Designing a minibinder against a DUF484 family protein

One arginine stands out on the target's surface, rising from a strand to offer both a charged tip for acids to pair with and a long stem for a ring to lean on. The target is a DUF484 family protein from Gammaproteobacteria, and its partner is an 80-residue minibinder.

Target sequence: MSSQPEPTPDYPQIEQNLIEYLNNHPDFFDRHPELLTKLELPHNNGNTVSLIERQVAVLREQAEQDRQKLEEFVAIARENELLNERLHRLTVKLIECCDFEEVINTLQDLLHDDFRAEAVELHLYSASAMEHASNPDLDGFRDFLDGNRPRCGRLPAERLEYLFGPQAEDIASTALIPIRGEGLLGVLAIGSHSEHRFHPGMGTDYLIRLGEIVSKTLEVVSEPGS

Starting binder sequence: MSEEELEEYLRDDFEFWLNFAVVAVRKRRKRGEKLSDEEMLEILLESLESNLEEDKDFAKFFKKNEEALFKRFFEEVESR

Here is the predicted structure of the unmutated complex.
């Protein structure tokens, strides 16, 4: 038979003591800031909330958004660290190369493993080839070769065939990286079977750095005594 | 990146892919094909397809500037 009121302890007395303690210790929440984030304050008159409750709700939403942004920045930082490790590994391996054939083989191996590249080709042009206005090998590439900006996307079939030869039929997306050296210009072409691997909206910082490393390596291996 | 720097970046993207479309039109004309304006625009849009589908900023840029970019393309096709 449960005819009695709620079991004790004396909650009204405990509440009174708590109220008196908080009134006499206005710094309590300064000393325990973690409690402010855990308190849920009811709406005493139903549909109406105080301005303070609205401000707390806004601040909590902002804090959650900031936490999510921080997590995104941490993830980006981890990706950048991994990419830098891959660039460092590539650079160390390229330093060991003695000729052009070793450079392209090293690029093919490492870019396949680290960058999911199914095809890697390097095309170099002499200054005289670049000056010839009607060179069909350069159709669509002339301004690209003068610049320093990598491009990603889907190339026309005849450009893929020029760049990748027999593999062109399987290439669905391409990264183009301008290669620059004294007396030479070129393109490093990286192909994937996936349409989305080298898409136009992707970041290109890694590709820019890769192009700088490859360009310097080619200068070194082409010098006498290298 | 400022909004002005982004727009310059996207215009540079347009010019890169424009070049392939211009070469394609000129090669077909050298073979004796007569291309309507609509057929030439189809060639341009094929060259831009990846950008329009996979780069939201480029798609917005293209939509905003569509008439000027088509005009730029036709002018380039007719130059030399």
């Amino acid at each position: 038979m449960s005819s009695q009121p709620e079991p004790t302890p004396d909650y009204p007395q405990i509440e009174q003591n708590l109220i008196e303690y908080l009134n006499n210790h206005p710094d309590f929440f300064d000393r325990h800031p973690e409690l402010l984030t855990k308190l849920e304050l009811p709406h005493n008159n139903g549909n109406t909330v105080s301005l303070i409750e609205r401000q707390v709700a806004v601040l909590r939403e902002q804090a959650e958004q900031d936490r999510q942004k921080l997590e995104e920045f941490v993830a980006i930082a981890r990706e950048n660290e991994l990419l830098n490790e891959r660039l460092h590994r590539l650079t160390v391996k390229l330093i060991e190369c003695c000729d052009f054939e070793e450079v392209i083989n090293t690029l093919q191996d490492l870019l396949h493993d680290d960058f999911r590249a199914e095809a890697v080709e390097l095309h170099l042009y002499s200054a005289s080839a670049m000056e010839h206005a009607s060179n069909p090998d350069l159709d669509g590439f002339r301004d690209f070769l003068d610049g320093n900006r990598p491009r990603c996307g889907r190339l026309p079939a005849e450009r893929l065939e020029y760049l990748f030869g027999p593999q062109a039929e399987d290439i669905a997306s391409t990264a183009l990286i301008p290669i620059r050296g004294e007396g030479l210009l070129g393109v490093l072409a990286i192909g994937s079977h996936s349409e989305h691997r080298f898409h136009p909206g992707m970041g290109t910082d890694y590709l820019i750095r890769l192009g700088e490393i490859v360009s310097k390596t080619l200068e070194v291996v082409s010098e006498p005594g290298s | 990146m400022s909004e002005e720097e982004l727009e310059e970046y996207l215009r540079d993207d347009f010019e890169f892919w424009l070049n392939f479309a211009v070469v394609a039109v000129r090669k077909r004309r050298k073979r004796g094909e007569k291309l309507s304006d609509e057929e030439m625009l189809e060639i341009l849009l094929e060259s831009l397809e990846s950008n329009l589908e996979e780069d939201k900023d480029f798609a917005k840029f293209f939509k905003k500037n569509e008439e000027a970019l088509f005009k730029r393309f036709f002018e380039e096709v007719e130059s030399r």

That arginine is the target's R151. At the start, the binder's first helix lies across it and reaches the target's F141, F144 and L155, while the second helix meets the loops carrying the target's R154 and P200. Each variant makes one swap in the working design, meaning the best design so far. None of these binders has been made or assayed, so every structure and outcome is computed rather than measured.

1. Q: Could you help me understand how D12E affects recognition of the target? A: Predicted recognition looks essentially the same. The binder's D12, on the first helix, forms salt bridges with the target's R149 and R151, while the longer glutamate keeps only the bridge to R149. The link to R151 therefore seems dispensable. The working design keeps D12.

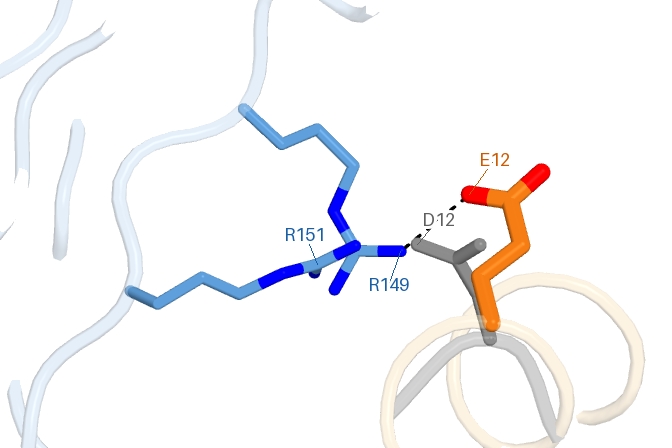
D12E beside the target's R149 and R151, with the old side chain gray, the new one orange and target residues blue. In every panel, a dashed line is a polar contact in that particular model; only those that persist from model to model count as bonds in the text.

2. Q: In the computational model, does F16M tighten or loosen the complex? A: It loosens the modelled complex greatly. The binder's F16, on the first helix, rests against the target's F144 and R151. With methionine, the binder cannot be placed reliably, so there are no new contacts to read. A flexible chain may be a poor substitute for a flat, rigid ring, and F16 stays.

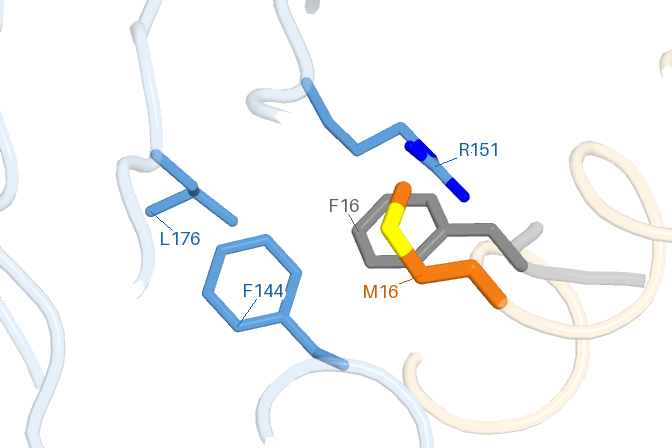
F16M with the target's F144, R151 and L176.

3. Q: So if I introduce V23P, does binding go down? A: Yes, predicted binding drops. The binder's V23 touches the target's D139, and proline does too, so the contacts do not explain the loss. Proline lacks the backbone hydrogen that a helix relies on and may strain the first helix. The swap is set aside.

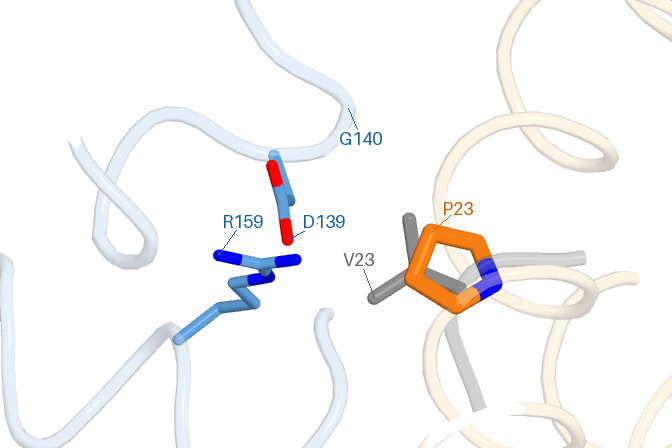
V23P near the target's D139, G140 and R159.

4. Q: I need a binder at least as good as the working design. Does V23N clear that bar? A: No, it is predicted to fall short. Where valine rests on the target's D139, asparagine only grazes D139 and G140. The binder's K27 gains contact with the target's E158, but its F20 leaves the target's G140. A small polar group with little liking for helices probably suits this spot less well, so valine remains.

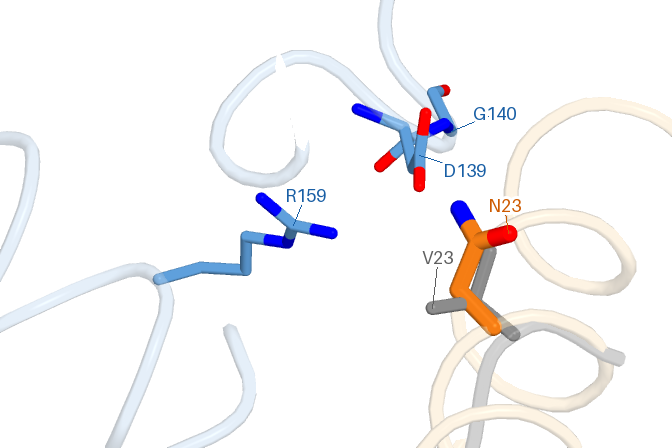
V23N alongside the target's D139, G140 and R159.

5. Q: Consider F16Y. Does it raise, lower or preserve binding? A: It lowers predicted binding sharply. Tyrosine adds just a hydroxyl to the ring that lies against the target's F144 and R151, yet no trustworthy arrangement of the complex emerges. The hydroxyl may find neither room nor a hydrogen-bond partner, though that is only an inference. The working design retains F16.

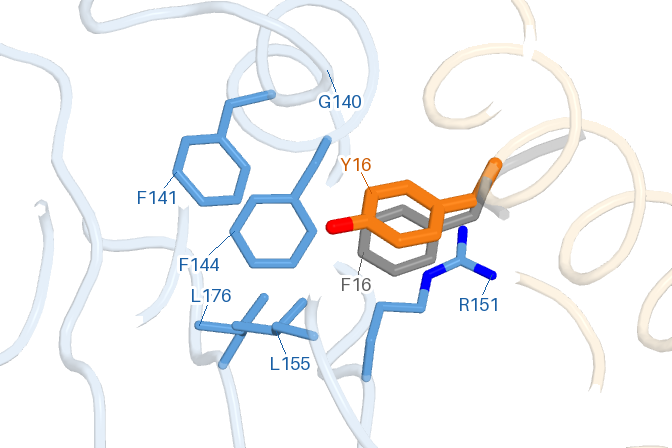
F16Y laid onto the earlier design's pose, among target residues including F141, F144, R151 and L176.

6. Q: Might the N19L variant be expected to bind more poorly? A: Yes, much poorer binding is expected. The binder's N19, on the first helix, just brushes the target's G140 and D143. Leucine settles against G140, while the binder's F20 loses its own contact with that glycine. The branched, nonpolar side chain may keep its neighbour from seating properly. N19 is kept.

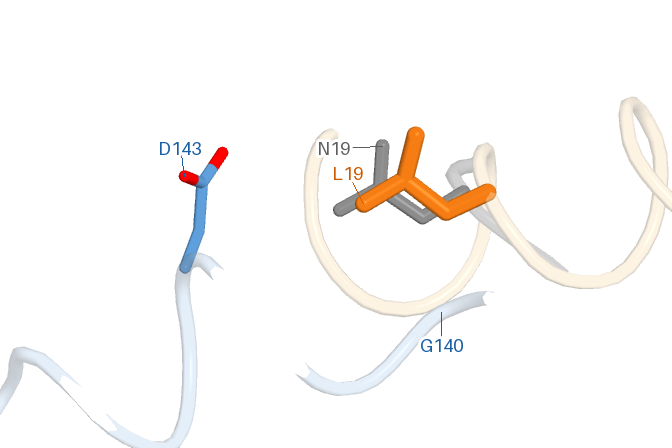
N19L next to the target's G140 and D143.

7. Q: I wonder what V23F does to recognition of the target? A: Predicted recognition suffers badly. The ring trades valine's contact with the target's D139 for D137, E158 and R159. Gains elsewhere include a salt bridge from the binder's R80 to D139, but the binder's W17, F20 and D55 part from the target's R154, G140 and G201, respectively. In this setting, the extra bulk seems to shift the whole interface. The swap is dropped.

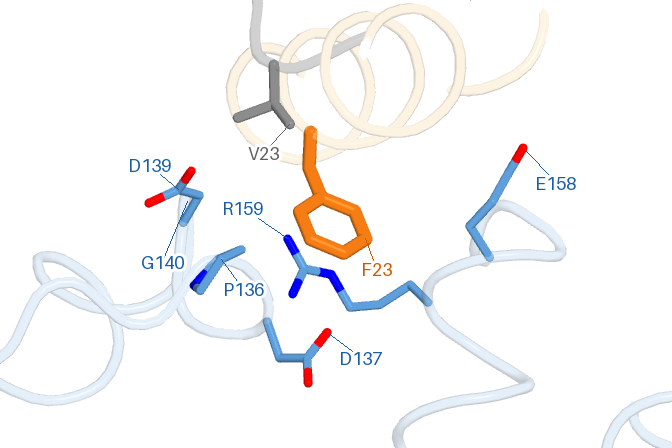
V23F among target residues including D137, D139, E158 and R159.

8. Q: Does E54Y tighten or loosen the modelled complex? A: It tightens the modelled complex. The binder's E54, on the second helix, hydrogen bonds to the target's H196 and touches H199. Tyrosine lies against H196, H199 and P200 and hydrogen bonds to the target's E195. The binder's D55 also reaches P200, although its E53 comes near the like charge of E195. A broad ring plausibly suits this histidine and proline surface, and E54Y enters the working design.

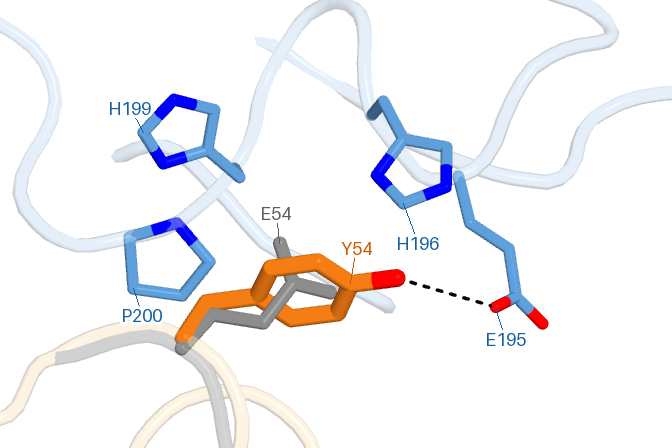
E54Y with the target's E195, H196, H199 and P200.

9. Q: If I introduce F20Q, does binding go down? A: No, predicted binding goes up. The binder's F20, on the first helix, contacts the target's G140, F141, L155, P156 and R159. Glutamine still touches L155 and makes hydrogen bonds to the G140 backbone and to R159. The binder's F16 now also reaches the target's F141 and L176, although its K27 gives up salt bridges to the target's D139 and E158. Satisfying polar groups while seating F16 more fully probably outweighs the losses. F20Q joins E54Y in the working design.

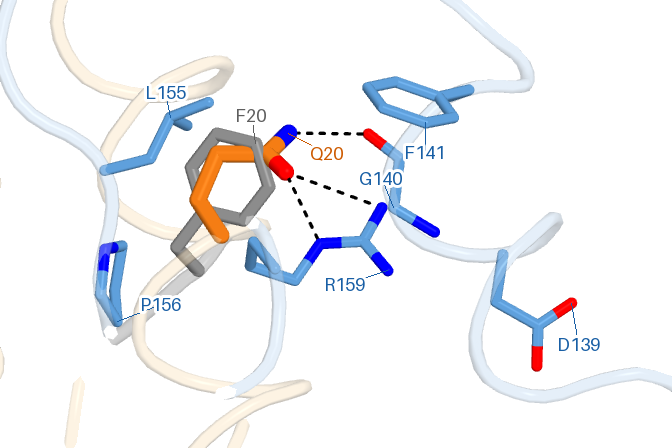
F20Q among target residues including G140, F141, L155 and R159.

10. Q: I need to match the working design at least. Does A24N manage that? A: No, the prediction falls far short. The binder's A24, on the first helix, tucks against the target's P156 and E158, which asparagine hardly meets. The binder's V23 and R28 lose close contact with the target's R159 and E158, and its K27 loses a salt bridge to the target's D137. A larger side chain seems to unseat this stretch, so A24 stays.

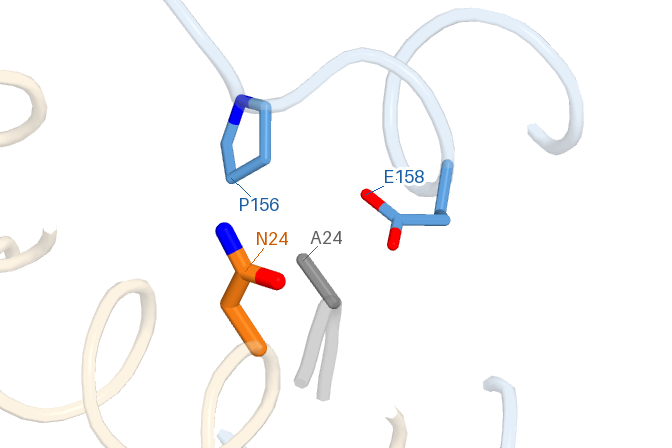
A24N facing the target's P156 and E158.

11. Q: Consider D12V. Is binding raised, lowered or preserved? A: It is preserved in the prediction. Valine cannot form the aspartate's salt bridges and only skims the target's R149 and R151, while the binder's I43 picks up contact with the target's P156. Those bridges may be worth little because water competes for the charges. With no clear gain, the swap is not adopted.

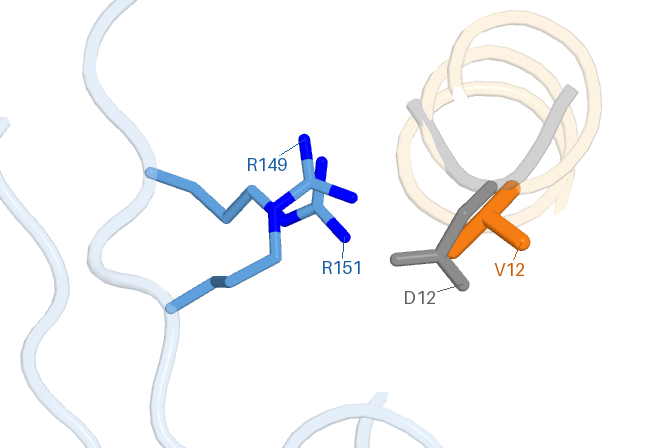
D12V near the target's R149 and R151.

12. Q: Might D13G be expected to weaken binding? A: No, predicted binding is similar. The binder's D13, on the first helix, also pairs with the target's R149 and R151. Glycine scarcely reaches either, and the binder's Y9 loses a hydrogen bond to R149. This acid too looks dispensable, at least while D12 is present. The working design is unchanged.

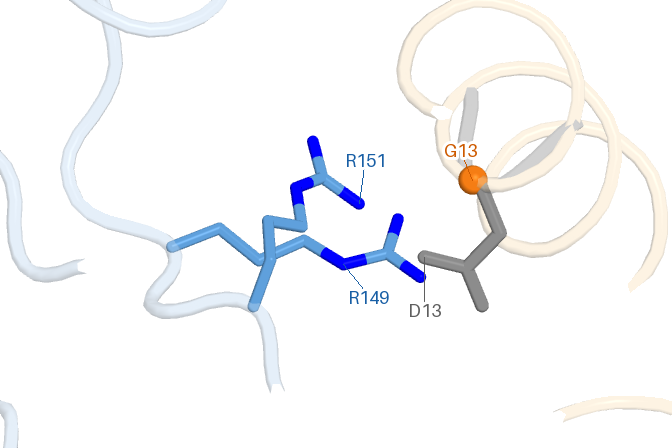
D13G beside the target's R149 and R151.

13. Q: Can you help me see how A24L affects recognition? A: Predicted recognition suffers. Leucine keeps alanine's contacts with the target's P156 and E158 and adds R159. However, the binder's K27 and R28 come away from E158, and R28 loses its salt bridge there. As with asparagine, extra size appears to cost the neighbours their hold, and alanine is retained.

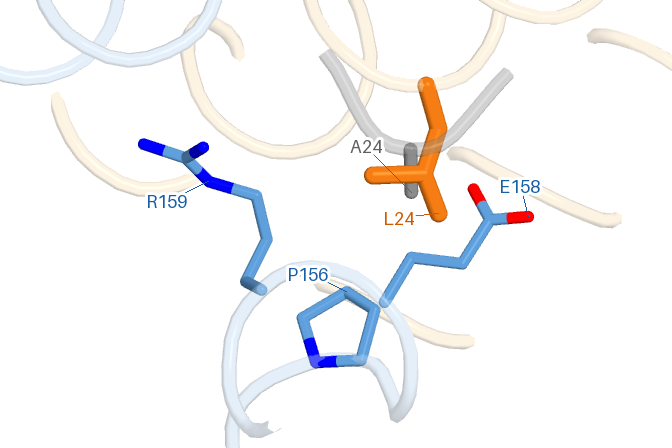
A24L with the target's P156, E158 and R159.

14. Q: In the model, does Y9M make the complex tighter or looser? A: Neither; the modelled complex holds about as well. The binder's Y9, early in the first helix, lies against the target's R149 and hydrogen bonds with it, including through backbone. Methionine keeps only the packing, which suggests that the hydrogen bonds add little. Y9 remains in the working design.

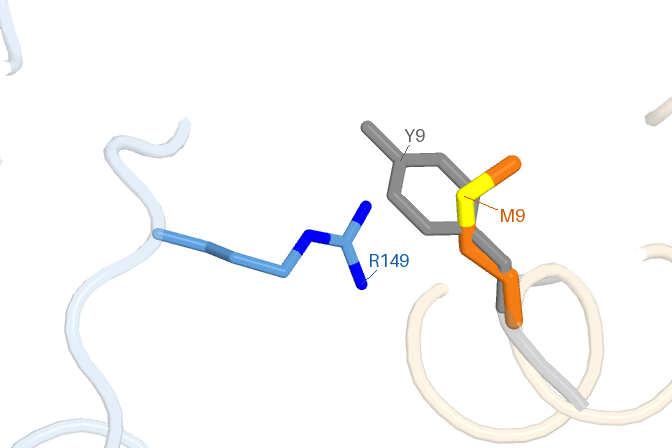
Y9M next to the target's R149.

15. Q: So with Q20T, does binding go down? A: Yes, it is predicted to drop. Threonine touches the target's L155 and P156 but lacks glutamine's hydrogen bonds to the G140 backbone and R159. It is probably too short to span those partners, so polarity alone does not seem enough. The binder keeps Q20.

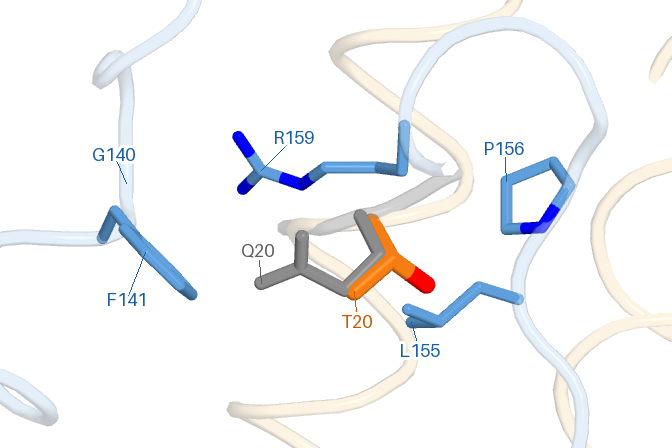
Q20T among the target's G140, F141, L155, P156 and R159.

16. Q: My bar is still the working design. Does F16W clear it? A: No, its predicted binding falls short. Tryptophan keeps phenylalanine's contacts with the target's F141, F144, R151 and L176 and adds L155. Yet the binder's N19 and Y54 slip off the target's G140 and P200, and its E49 approaches the like charge of the target's E195. The larger ring may fit only by displacing the binder, so F16 stays.

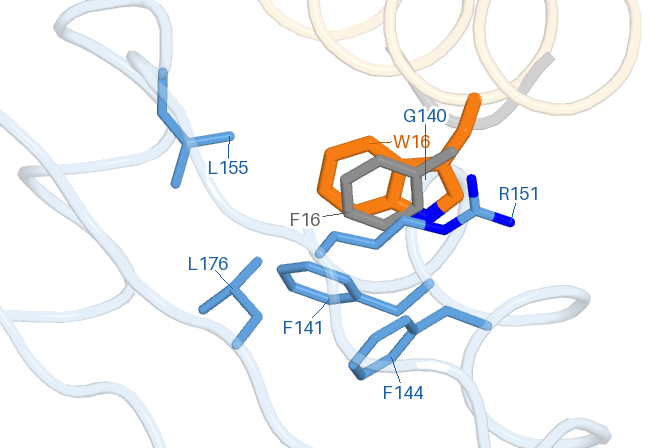
F16W amid target residues including F141, F144, R151, L155 and L176.

17. Q: Consider D12G. Does it raise, lower or preserve binding? A: It preserves predicted binding. Removing the side chain ends the salt bridges to the target's R149 and R151, leaving only a glancing contact with R151. Together with glutamate and valine, glycine suggests that this position contributes little. The swap is not carried forward.

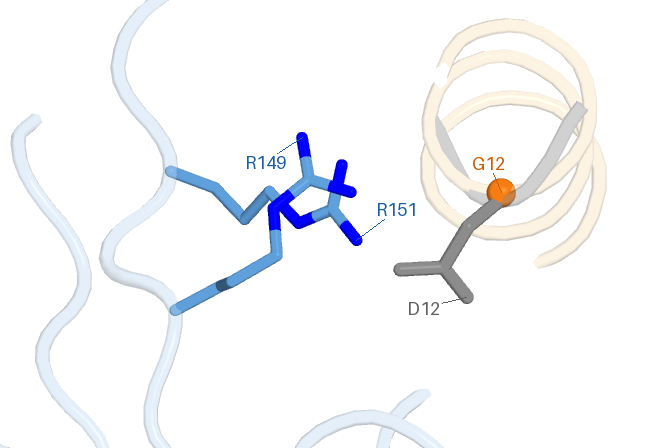
D12G alongside the target's R149 and R151.

18. Q: With E54Y and F20Q in place, might V23F be expected to bind more poorly? A: No, similar binding is expected. Valine here touches the target's P136 and R159, while phenylalanine meets D137, D139, E158 and R159. The binder's W17 gains the target's R154, but its A24 and R28 lose packing against the target's E158, and its Y54 against P200. The smaller Q20 may leave room for a ring that earlier proves costly, though no variant separates its influence from that of Y54. V23 is kept.

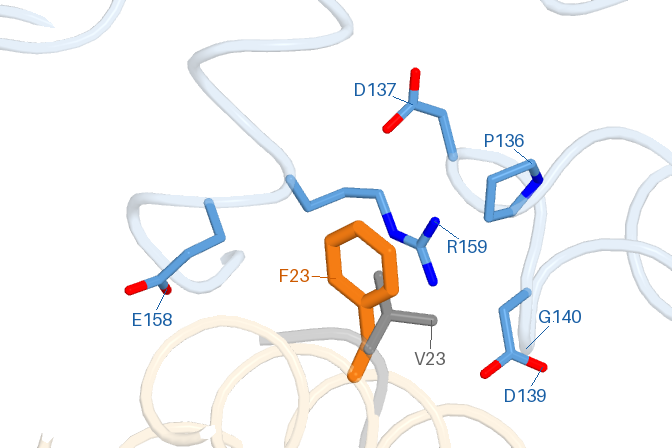
V23F with the target's P136, D137, D139, G140, E158 and R159.

The best design overall carries E54Y and F20Q. It is predicted to bind far better than the start, and its interface is modelled with confidence.

Final binder sequence: MSEEELEEYLRDDFEFWLNQAVVAVRKRRKRGEKLSDEEMLEILLESLESNLEYDKDFAKFFKKNEEALFKRFFEEVESR

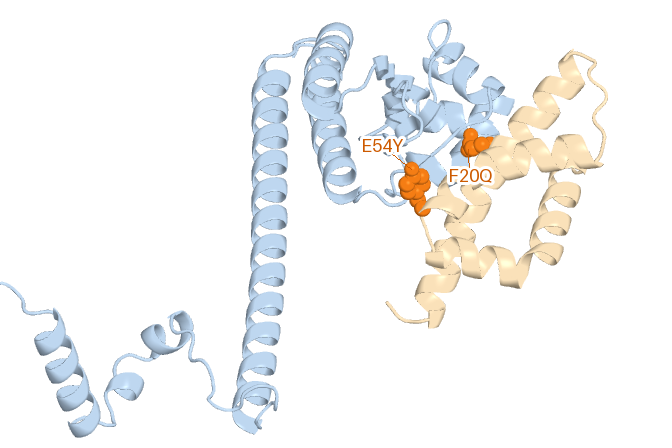
The whole final complex, with the target pale blue, the binder pale orange and the side chains changed by F20Q and E54Y as orange spheres.

On the binder's first helix, the predictions favor phenylalanine at position 16, nestled among the target's F141, F144, R151 and L176. At position 20 they favor glutamine, a polar side chain long enough to link the target's G140 backbone and R159. Position 24 does best with a small alanine against the target's P156 and E158, apparently letting the binder's K27, R28 and R31 reach the target's acidic D137 and E158. On the second helix, tyrosine is favored at position 54, where in the final model it rests on the target's H199 and P200 and hydrogen bonds to H196.

Binder positions 9, 12 and 13 tolerate the single swaps tried, despite their polar links to the target's arginines. The predictions argue against methionine, tyrosine or tryptophan at 16, leucine at 19, threonine at 20, and asparagine or leucine at 24. At 23 they favor keeping valine and avoiding proline and asparagine, with phenylalanine tolerated only in the design that carries Q20 and Y54.